# Designing a minibinder against bacterial inorganic diphosphatase

The target is a bacterial inorganic diphosphatase: MTDLTKLPSWADDDNIFAVVETPRGSSCKLDFDPKLGVFALAKPLMAGLTYPYDWGFIPSTKAEDGDPLDVLILHDAQTYPGVVLRCRPVGILEVEQKSKGKKERNDRVFAVPDRSPLETDIKDVRKLPSRARDDLEQFFRATNALENKELEFLGWHGPRRAAKAIRRLAR

The starting minibinder is: STEDAAFLRLTLLFAVDQAAARGEISEEDRRRIRELLRRRPPAEEEAIRELERIGDFSRERPARILRRSKERLRAEIRRR

Folding the sequences together gives this model.
């Protein structure tokens, strides 16, 4: 059984691997279960709520919550759970979550596939329109509220900070 | 810039999907606008005209993104 969490974090000097868990447009959260080697339904989302971009993880990383570092993949192609993409990091939303009195970082990297013709020009997630960034923050609040987690958004940062975070959290 | 236009097109692609899922635009309109934005080169002015033909969107959050992204894309096109 291939443990997708053990793939390398970096495909080359400029590109990470990203493993899709929950594809864009999904009305359900899907998670990789490394013990079973499968993708499983974690929960349905509230009515009318769907994932705005592909959601997944960067393998061979460990965030403060014990899980691999989260990634959103900015592209318009259709993917499926378990698709592995070679991506350029384009930024990071730094997040602190509070659950049962414990605070921990729960950052989200944003990345673009290296072979995505529509998104070739995307370099820095801070150029995403501010209303779209606000909607992403509200989406994350809505999905985490169902898990009794409160989020504090510490800021949007560019690709160099994203790459630094990925290397720092490498295991 | 070309990066600004790329982000605006991606934002519009997401926003039309959400608007259709909420019943705010028809599936036919969703497909037509997406096809225009995905052309190489993108048919951005034609996509904007189609969004204007559909008219004002609801005050819901995805619809507001759609309207603002259209306005910004129009401005970016005029700067060229």
């Amino acid at each position: 059984m291939t443990d997708l969490t053990k793939l390398p974090s970096w495909a080359d000097d400029d590109n990470i691997f990203a493993v899709v868990e929950t594809p864009r447009g999904s009305s359900c959260k899907l998670d990789f279960d490394p013990k079973l080697g499968v993708f499983a339904l974690a929960k349905p989302l509230m009515a009318g709520l769907t994932y705005p971009y592909d959601w997944g993880f960067i393998p061979s990383t460990k965030a403060e919550d014990g899980d691999p570092l989260d990634v959103l993949i900015l592209h318009d192609a259709q993917t499926y759970p378990g698709v592995v993409l070679r991506c350029r990091p384009v930024g990071i939303l730094e997040v602190e979550q509070k659950s049962k009195g414990k605070k921990e970082r729960n950052d989200r990297v944003f990345a673009v596939p290296d072979r995505s013709p529509l998104e070739t020009d995307i370099k820095d997630v801070r150029k995403l329109p501010s209303r779209a960034r606000d909607d992403l923050e509200q989406f994350f609040r809505a999905t985490n509220a169902l898990e009794n987690k409160e989020l504090e958004f510490l800021g949007w940062h560019g690709p160099r900070r994203a790459a630094k975070a990925i290397r720092r959290l490498a295991r | 810039s070309t990066e600004d236009a790329a982000f605006l097109r991606l934002t519009l692609l997401f926003a039309v999907d959400q608007a259709a899922a909420r019943g705010e635009i028809s599936e036919e309109d969703r497909r037509r606008i997406r096809e225009l934005l995905r052309r190489r080169p993108p048919a951005e002015e034609e996509a904007i005209r189609e969004l204007e033909r559909i008219g004002d969107f609801s005050r819901e959050r995805p619809a507001r993104i759609l309207r603002r992204s259209k306005e910004r894309l129009r401005a970016e096109i005029r700067r060229r």

Every structure and binding outcome here comes from prediction, and none has been measured.

Round 1. With R38G and I65L, the binder is predicted to grip far more loosely than the starting design, our initial reference. Binder Arg38 forms a salt bridge with target Asp76 and rests against Leu118, while binder Ile65 only grazes target Asp135. The variant cannot be placed reliably. Losing the bridge is a plausible cause, though neither substitution is tested alone.

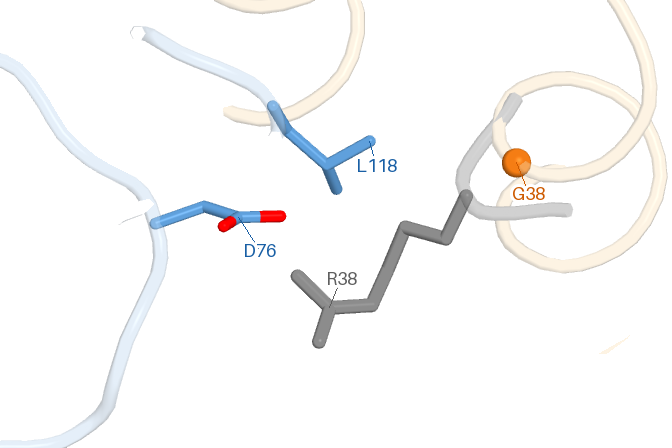
R38G beside target Asp76 and Leu118, with the old side chain gray, the new one orange and target residues blue. Throughout, dashed lines are the polar contacts of just the one model drawn; some don't hold up in repeat predictions, and the text doesn't count them.

Round 2. The binding outlook for F7I with R40L is likely neutral, and the reference stays. Binder Phe7 lies against target Ile122, Asp124, Val125, Lys127 and Leu128. Isoleucine keeps Ile122, Lys127 and Leu128, suggesting that a smaller hydrophobic side chain can serve. Binder position 40 loses only a glancing contact with target Pro117.

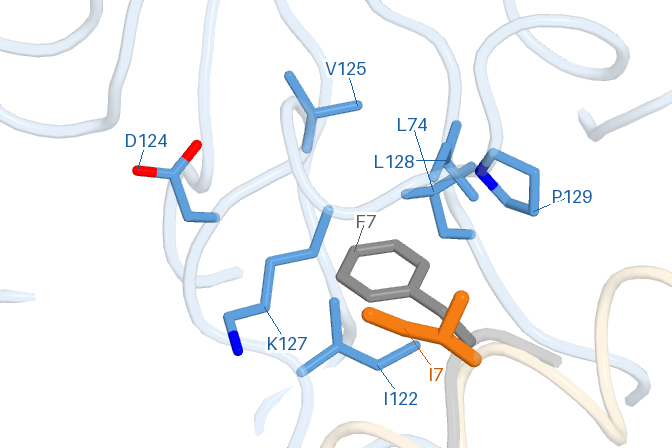
F7I among target residues including Ile122, Lys127 and Leu128.

Round 3. Introducing L10K and F14L weakens predicted binding. In the reference, binder Leu10 nestles against target Tyr53, Leu74 and His75, and binder Phe14 meets target Pro52. Burying a lysine's charge there may be costly, but the variant's position is uncertain and either substitution could be responsible.

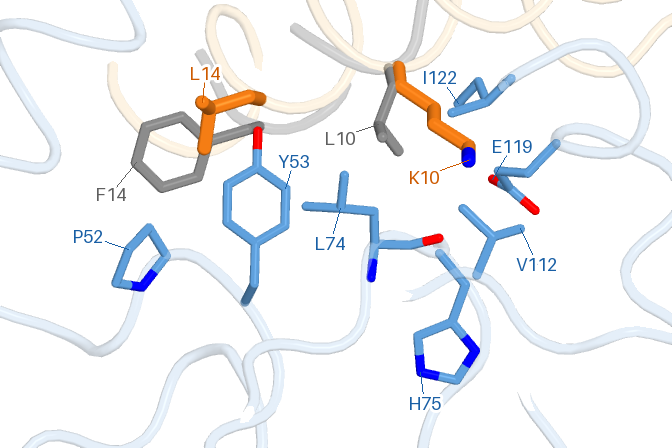
L10K and F14L laid onto the reference pose, near target Pro52, Tyr53, Leu74 and His75.

Round 4. With Q18D and R64E in place, the target is expected to be engaged less well. Binder Gln18 hydrogen-bonds to target Thr50, and binder Arg64 sits near the similarly charged target Arg131. Reversing that charge looks helpful on paper, but no dependable model of the complex emerges to explain the result.

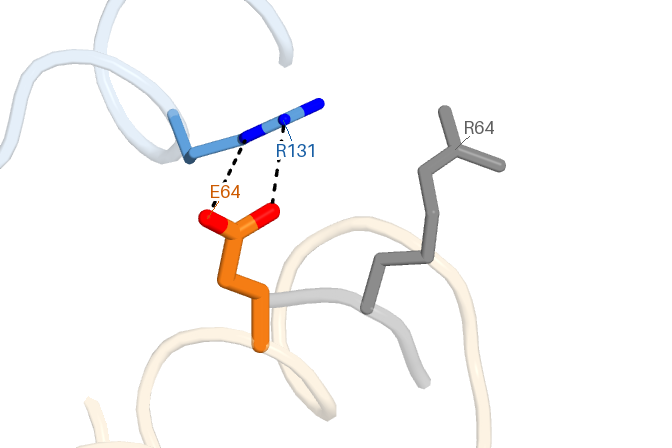
R64E beside target Arg131.

Round 5. Predicted affinity for the F14Q and P62H variant drops sharply, with no clear binding mode. The binder gives up the ring that meets target Pro52. Binder Pro62 has no lasting target contact, so any effect there may come through the shape of helix 4.

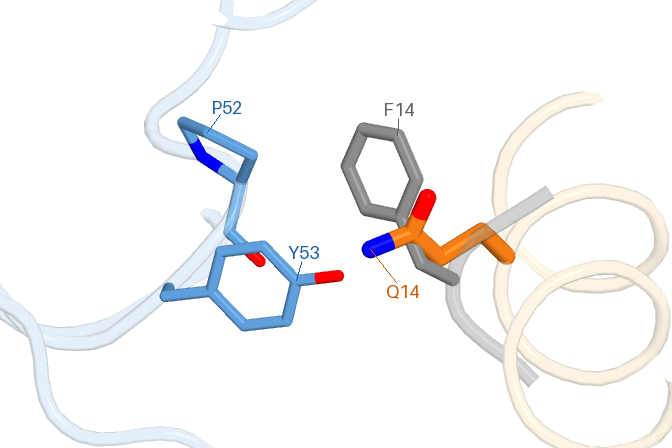
F14Q laid onto the reference pose, near target Pro52 and Tyr53.

Round 6. Once L13K and Q18T are made, the modelled grip is far looser. Binder Leu13 normally leans on target Asp76, and threonine may be too short to keep glutamine's hydrogen bond to target Thr50. The variant's placement is too uncertain to show whether lysine pairs with the aspartate.

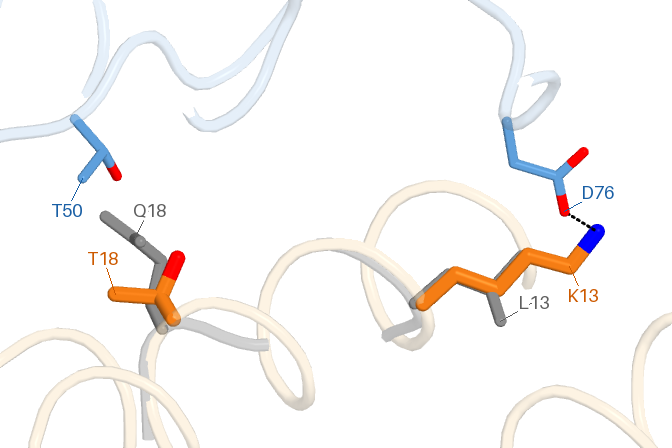
L13K and Q18T with target Thr50 and Asp76.

Round 7. For F14H, the predicted binding outlook is positive, and this variant becomes the reference. Where phenylalanine touches target Pro52, histidine lies against target Arg24 and Tyr53, hydrogen-bonding to Arg24 and the His75 backbone. A ring with polar atoms seems to suit these partners. Elsewhere, binder Arg40 settles onto target Pro117, while binder Gln18 loses its bond to target Thr50.

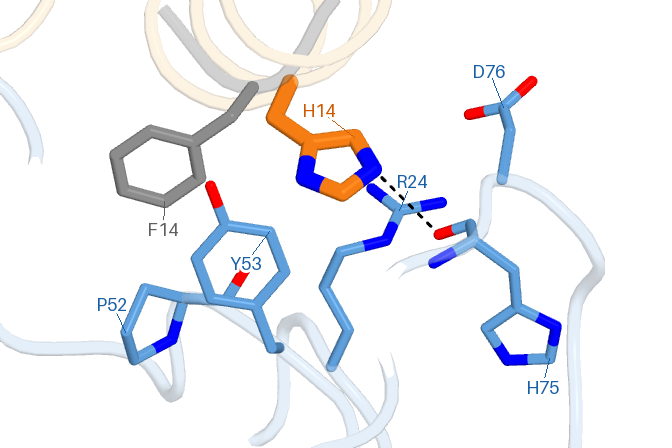
F14H amid target Arg24, Pro52, Tyr53, His75 and Asp76.

Round 8. When F7E enters the new reference, predicted binding is greatly weakened, and no convincing complex forms. Binder Phe7 covers target Ile122, Val125 and Leu128. A carboxylate there would probably shed water for little return, and target Asp124 could repel it.

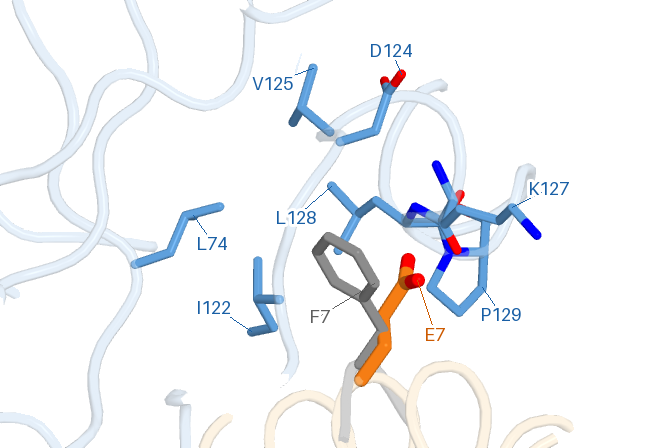
F7E laid onto the reference pose, near target Ile122, Asp124, Val125 and Leu128.

Round 9. With F7H and L10F, the binder is predicted to engage the target far worse, in no well-defined orientation. Histidine may be too polar for the patch around target Ile122. Phenylalanine may crowd the space that binder Leu10 fills against target Leu74, His75, Asp76 and Glu119. Their effects cannot be separated.

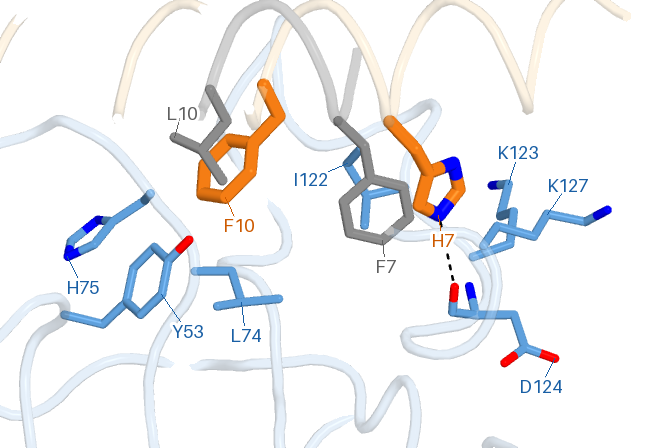
F7H and L10F near target Tyr53, Leu74, His75 and Ile122.

Round 10. Computed affinity for E3R with H14Y falls steeply. Binder Glu3 hydrogen-bonds to the backbone of target Lys123 and Asp124 and lies against Lys127, a setting that probably disfavors arginine. Tyrosine may also be too large to reproduce the hydrogen bonds of binder His14. Without a reliable structure, both explanations remain tentative.

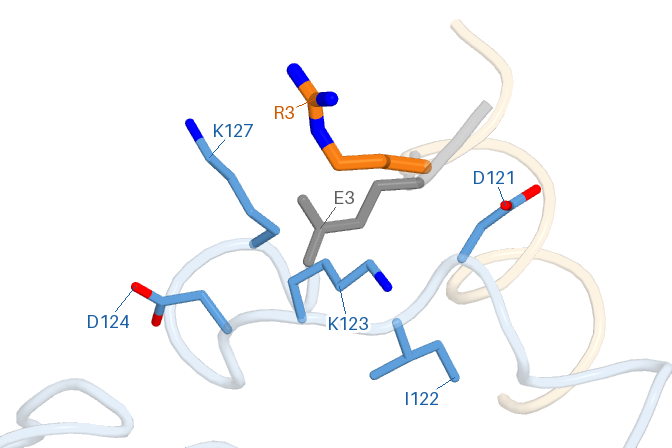
E3R beside target Asp121, Ile122, Lys123, Asp124 and Lys127.

Round 11. After D4E and L13G, the binder is expected to hold on far more loosely. Binder position 4 just brushes target Lys127 with either acid, whereas glycine removes the packing of binder Leu13 against target Asp76. That loss, along with glycine's tendency to destabilize helices, is the likelier cause.

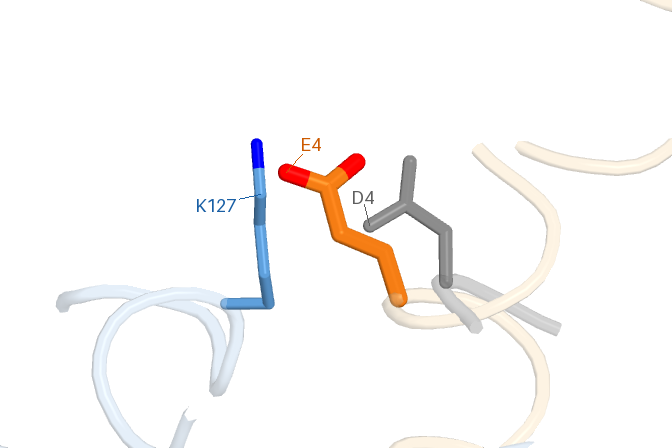
D4E beside target Lys127.

Round 12. The predicted outlook for R9E is negative. Glutamate sits more fully against target Leu118 than arginine does, but binder Arg40 loses its contact with target Pro117. These contacts do not clearly explain the decline, though repulsion from target Glu119 and Asp121 might contribute.

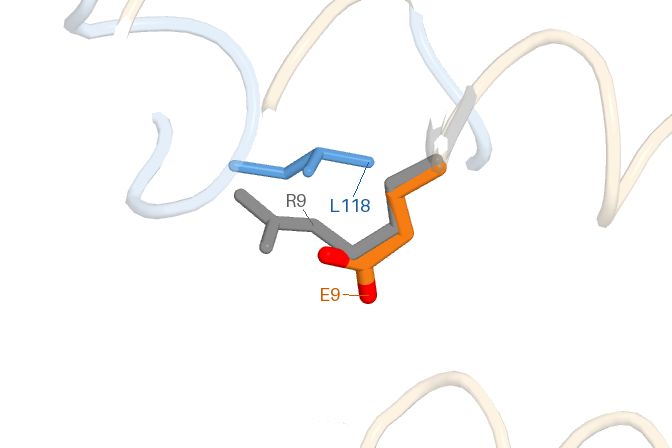
R9E beside target Leu118.

Round 13. Adding D4E and T11L improves predicted binding, and both carry forward. Binder Thr11 only skims the target, while leucine packs against target Leu128, Pro129 and Ala132. Binder Phe7 also picks up target Leu74. Fuller hydrophobic packing is the likely benefit, since binder Glu4 still hardly reaches target Lys127, but T11L is not tested alone.

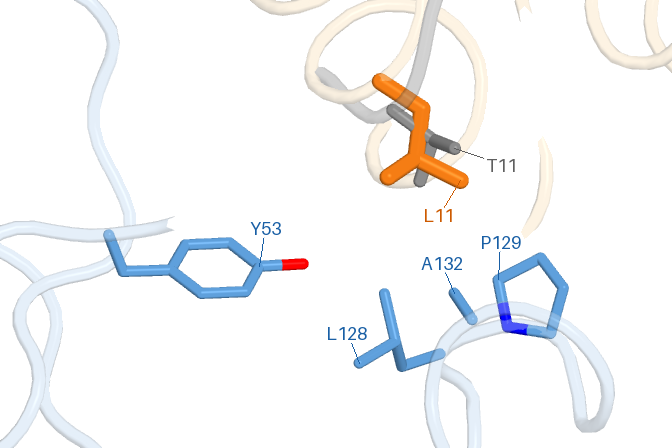
T11L with target Tyr53, Leu128, Pro129 and Ala132.

Round 14. With H14N and A75R in place, modelled engagement is better, and the pair joins the reference. Just before this change, binder His14 contacts target Arg24 and Tyr53 and hydrogen-bonds to the His75 backbone. Asparagine instead concentrates on target Arg24, touching it and forming a hydrogen bond. Binder Leu10 gains target Tyr53 and loses Asp76. The compact amide may fit better, although binder Arg75, with no persistent target contact, could help indirectly.

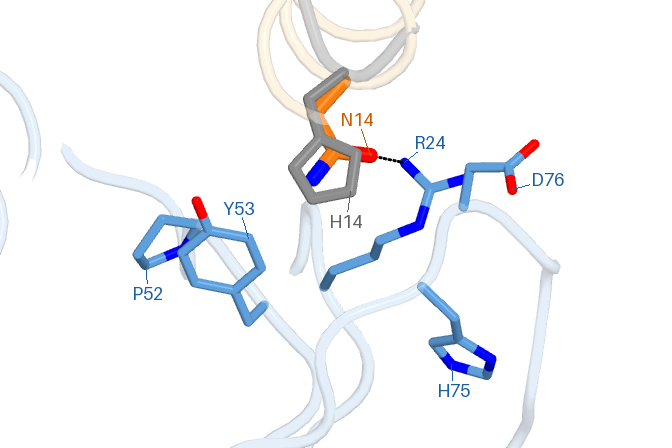
H14N amid target Arg24, Pro52, Tyr53, His75 and Asp76.

Round 15. Predicted affinity for the F7Y variant goes down sharply. Tyrosine keeps the ring's contacts with target Ile122, Lys127 and Leu128 and adds hydrogen bonds to the Asp124 and Val125 backbone. However, binder Leu11 comes away from target Leu128. Burying the hydroxyl and disturbing nearby packing may cost more than the new bonds repay.

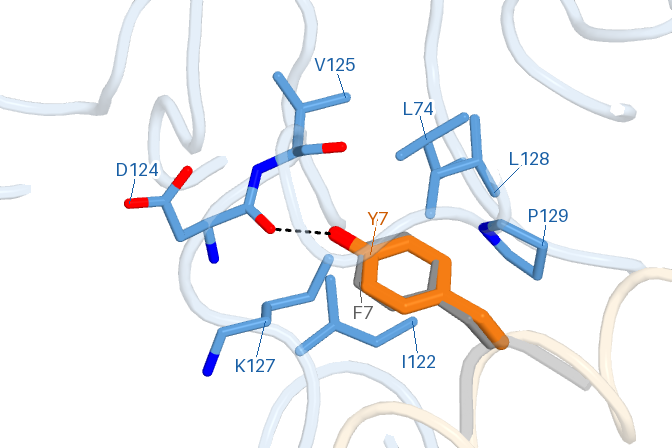
F7Y among target residues including Ile122, Asp124, Val125 and Leu128.

Round 16. Once E3G and R38V are made, the predicted grip is far looser, so the reference stands. Glycine gives up the bonds from binder Glu3 to the backbone of target Lys123 and Asp124, and valine removes the salt bridge from binder Arg38 to target Asp76. The binder shifts on the target, suggesting that one or both residues help position it.

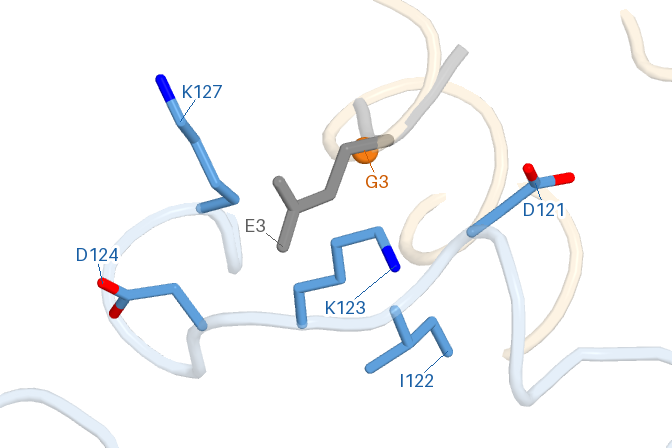
E3G beside target Asp121, Ile122, Lys123, Asp124 and Lys127.

The best design comes from round 14 and is predicted to bind far better than the start, from which it differs by D4E, T11L, F14N and A75R.

Its sequence is: STEEAAFLRLLLLNAVDQAAARGEISEEDRRRIRELLRRRPPAEEEAIRELERIGDFSRERPARILRRSKERLRREIRRR

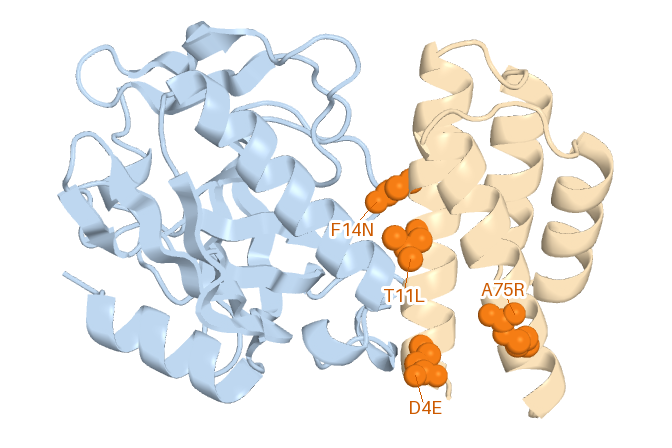
The final complex, with the target pale blue, the binder pale orange and side chains that differ from the start as orange spheres.

The predictions favor a hydrophobic face on the binder's first helix. Binder Phe7 covers target Ile122, Val125 and Leu128, binder Leu10 meets target Tyr53 and Leu74, and binder Leu11 reaches target Leu128, Pro129 and Ala132. Isoleucine appears tolerable at position 7. At position 14, a modestly sized polar residue suits target Arg24: histidine beats phenylalanine, and asparagine, paired with A75R, does better still.

Around that face, the favored design keeps binder Glu3 against the target backbone and binder Leu13, Arg34 and Arg38 around target Asp76. Salt bridges also link binder Arg9 to target Asp121, binder Asp17 to target Arg24, and binder Arg61 and Arg68 to target Asp135. The predictions argue against glutamate or tyrosine at binder position 7 and glutamate at 9. Less directly, through paired substitutions, they discourage lysine or phenylalanine at 10 and stripping away the side chains at 3, 13 and 38.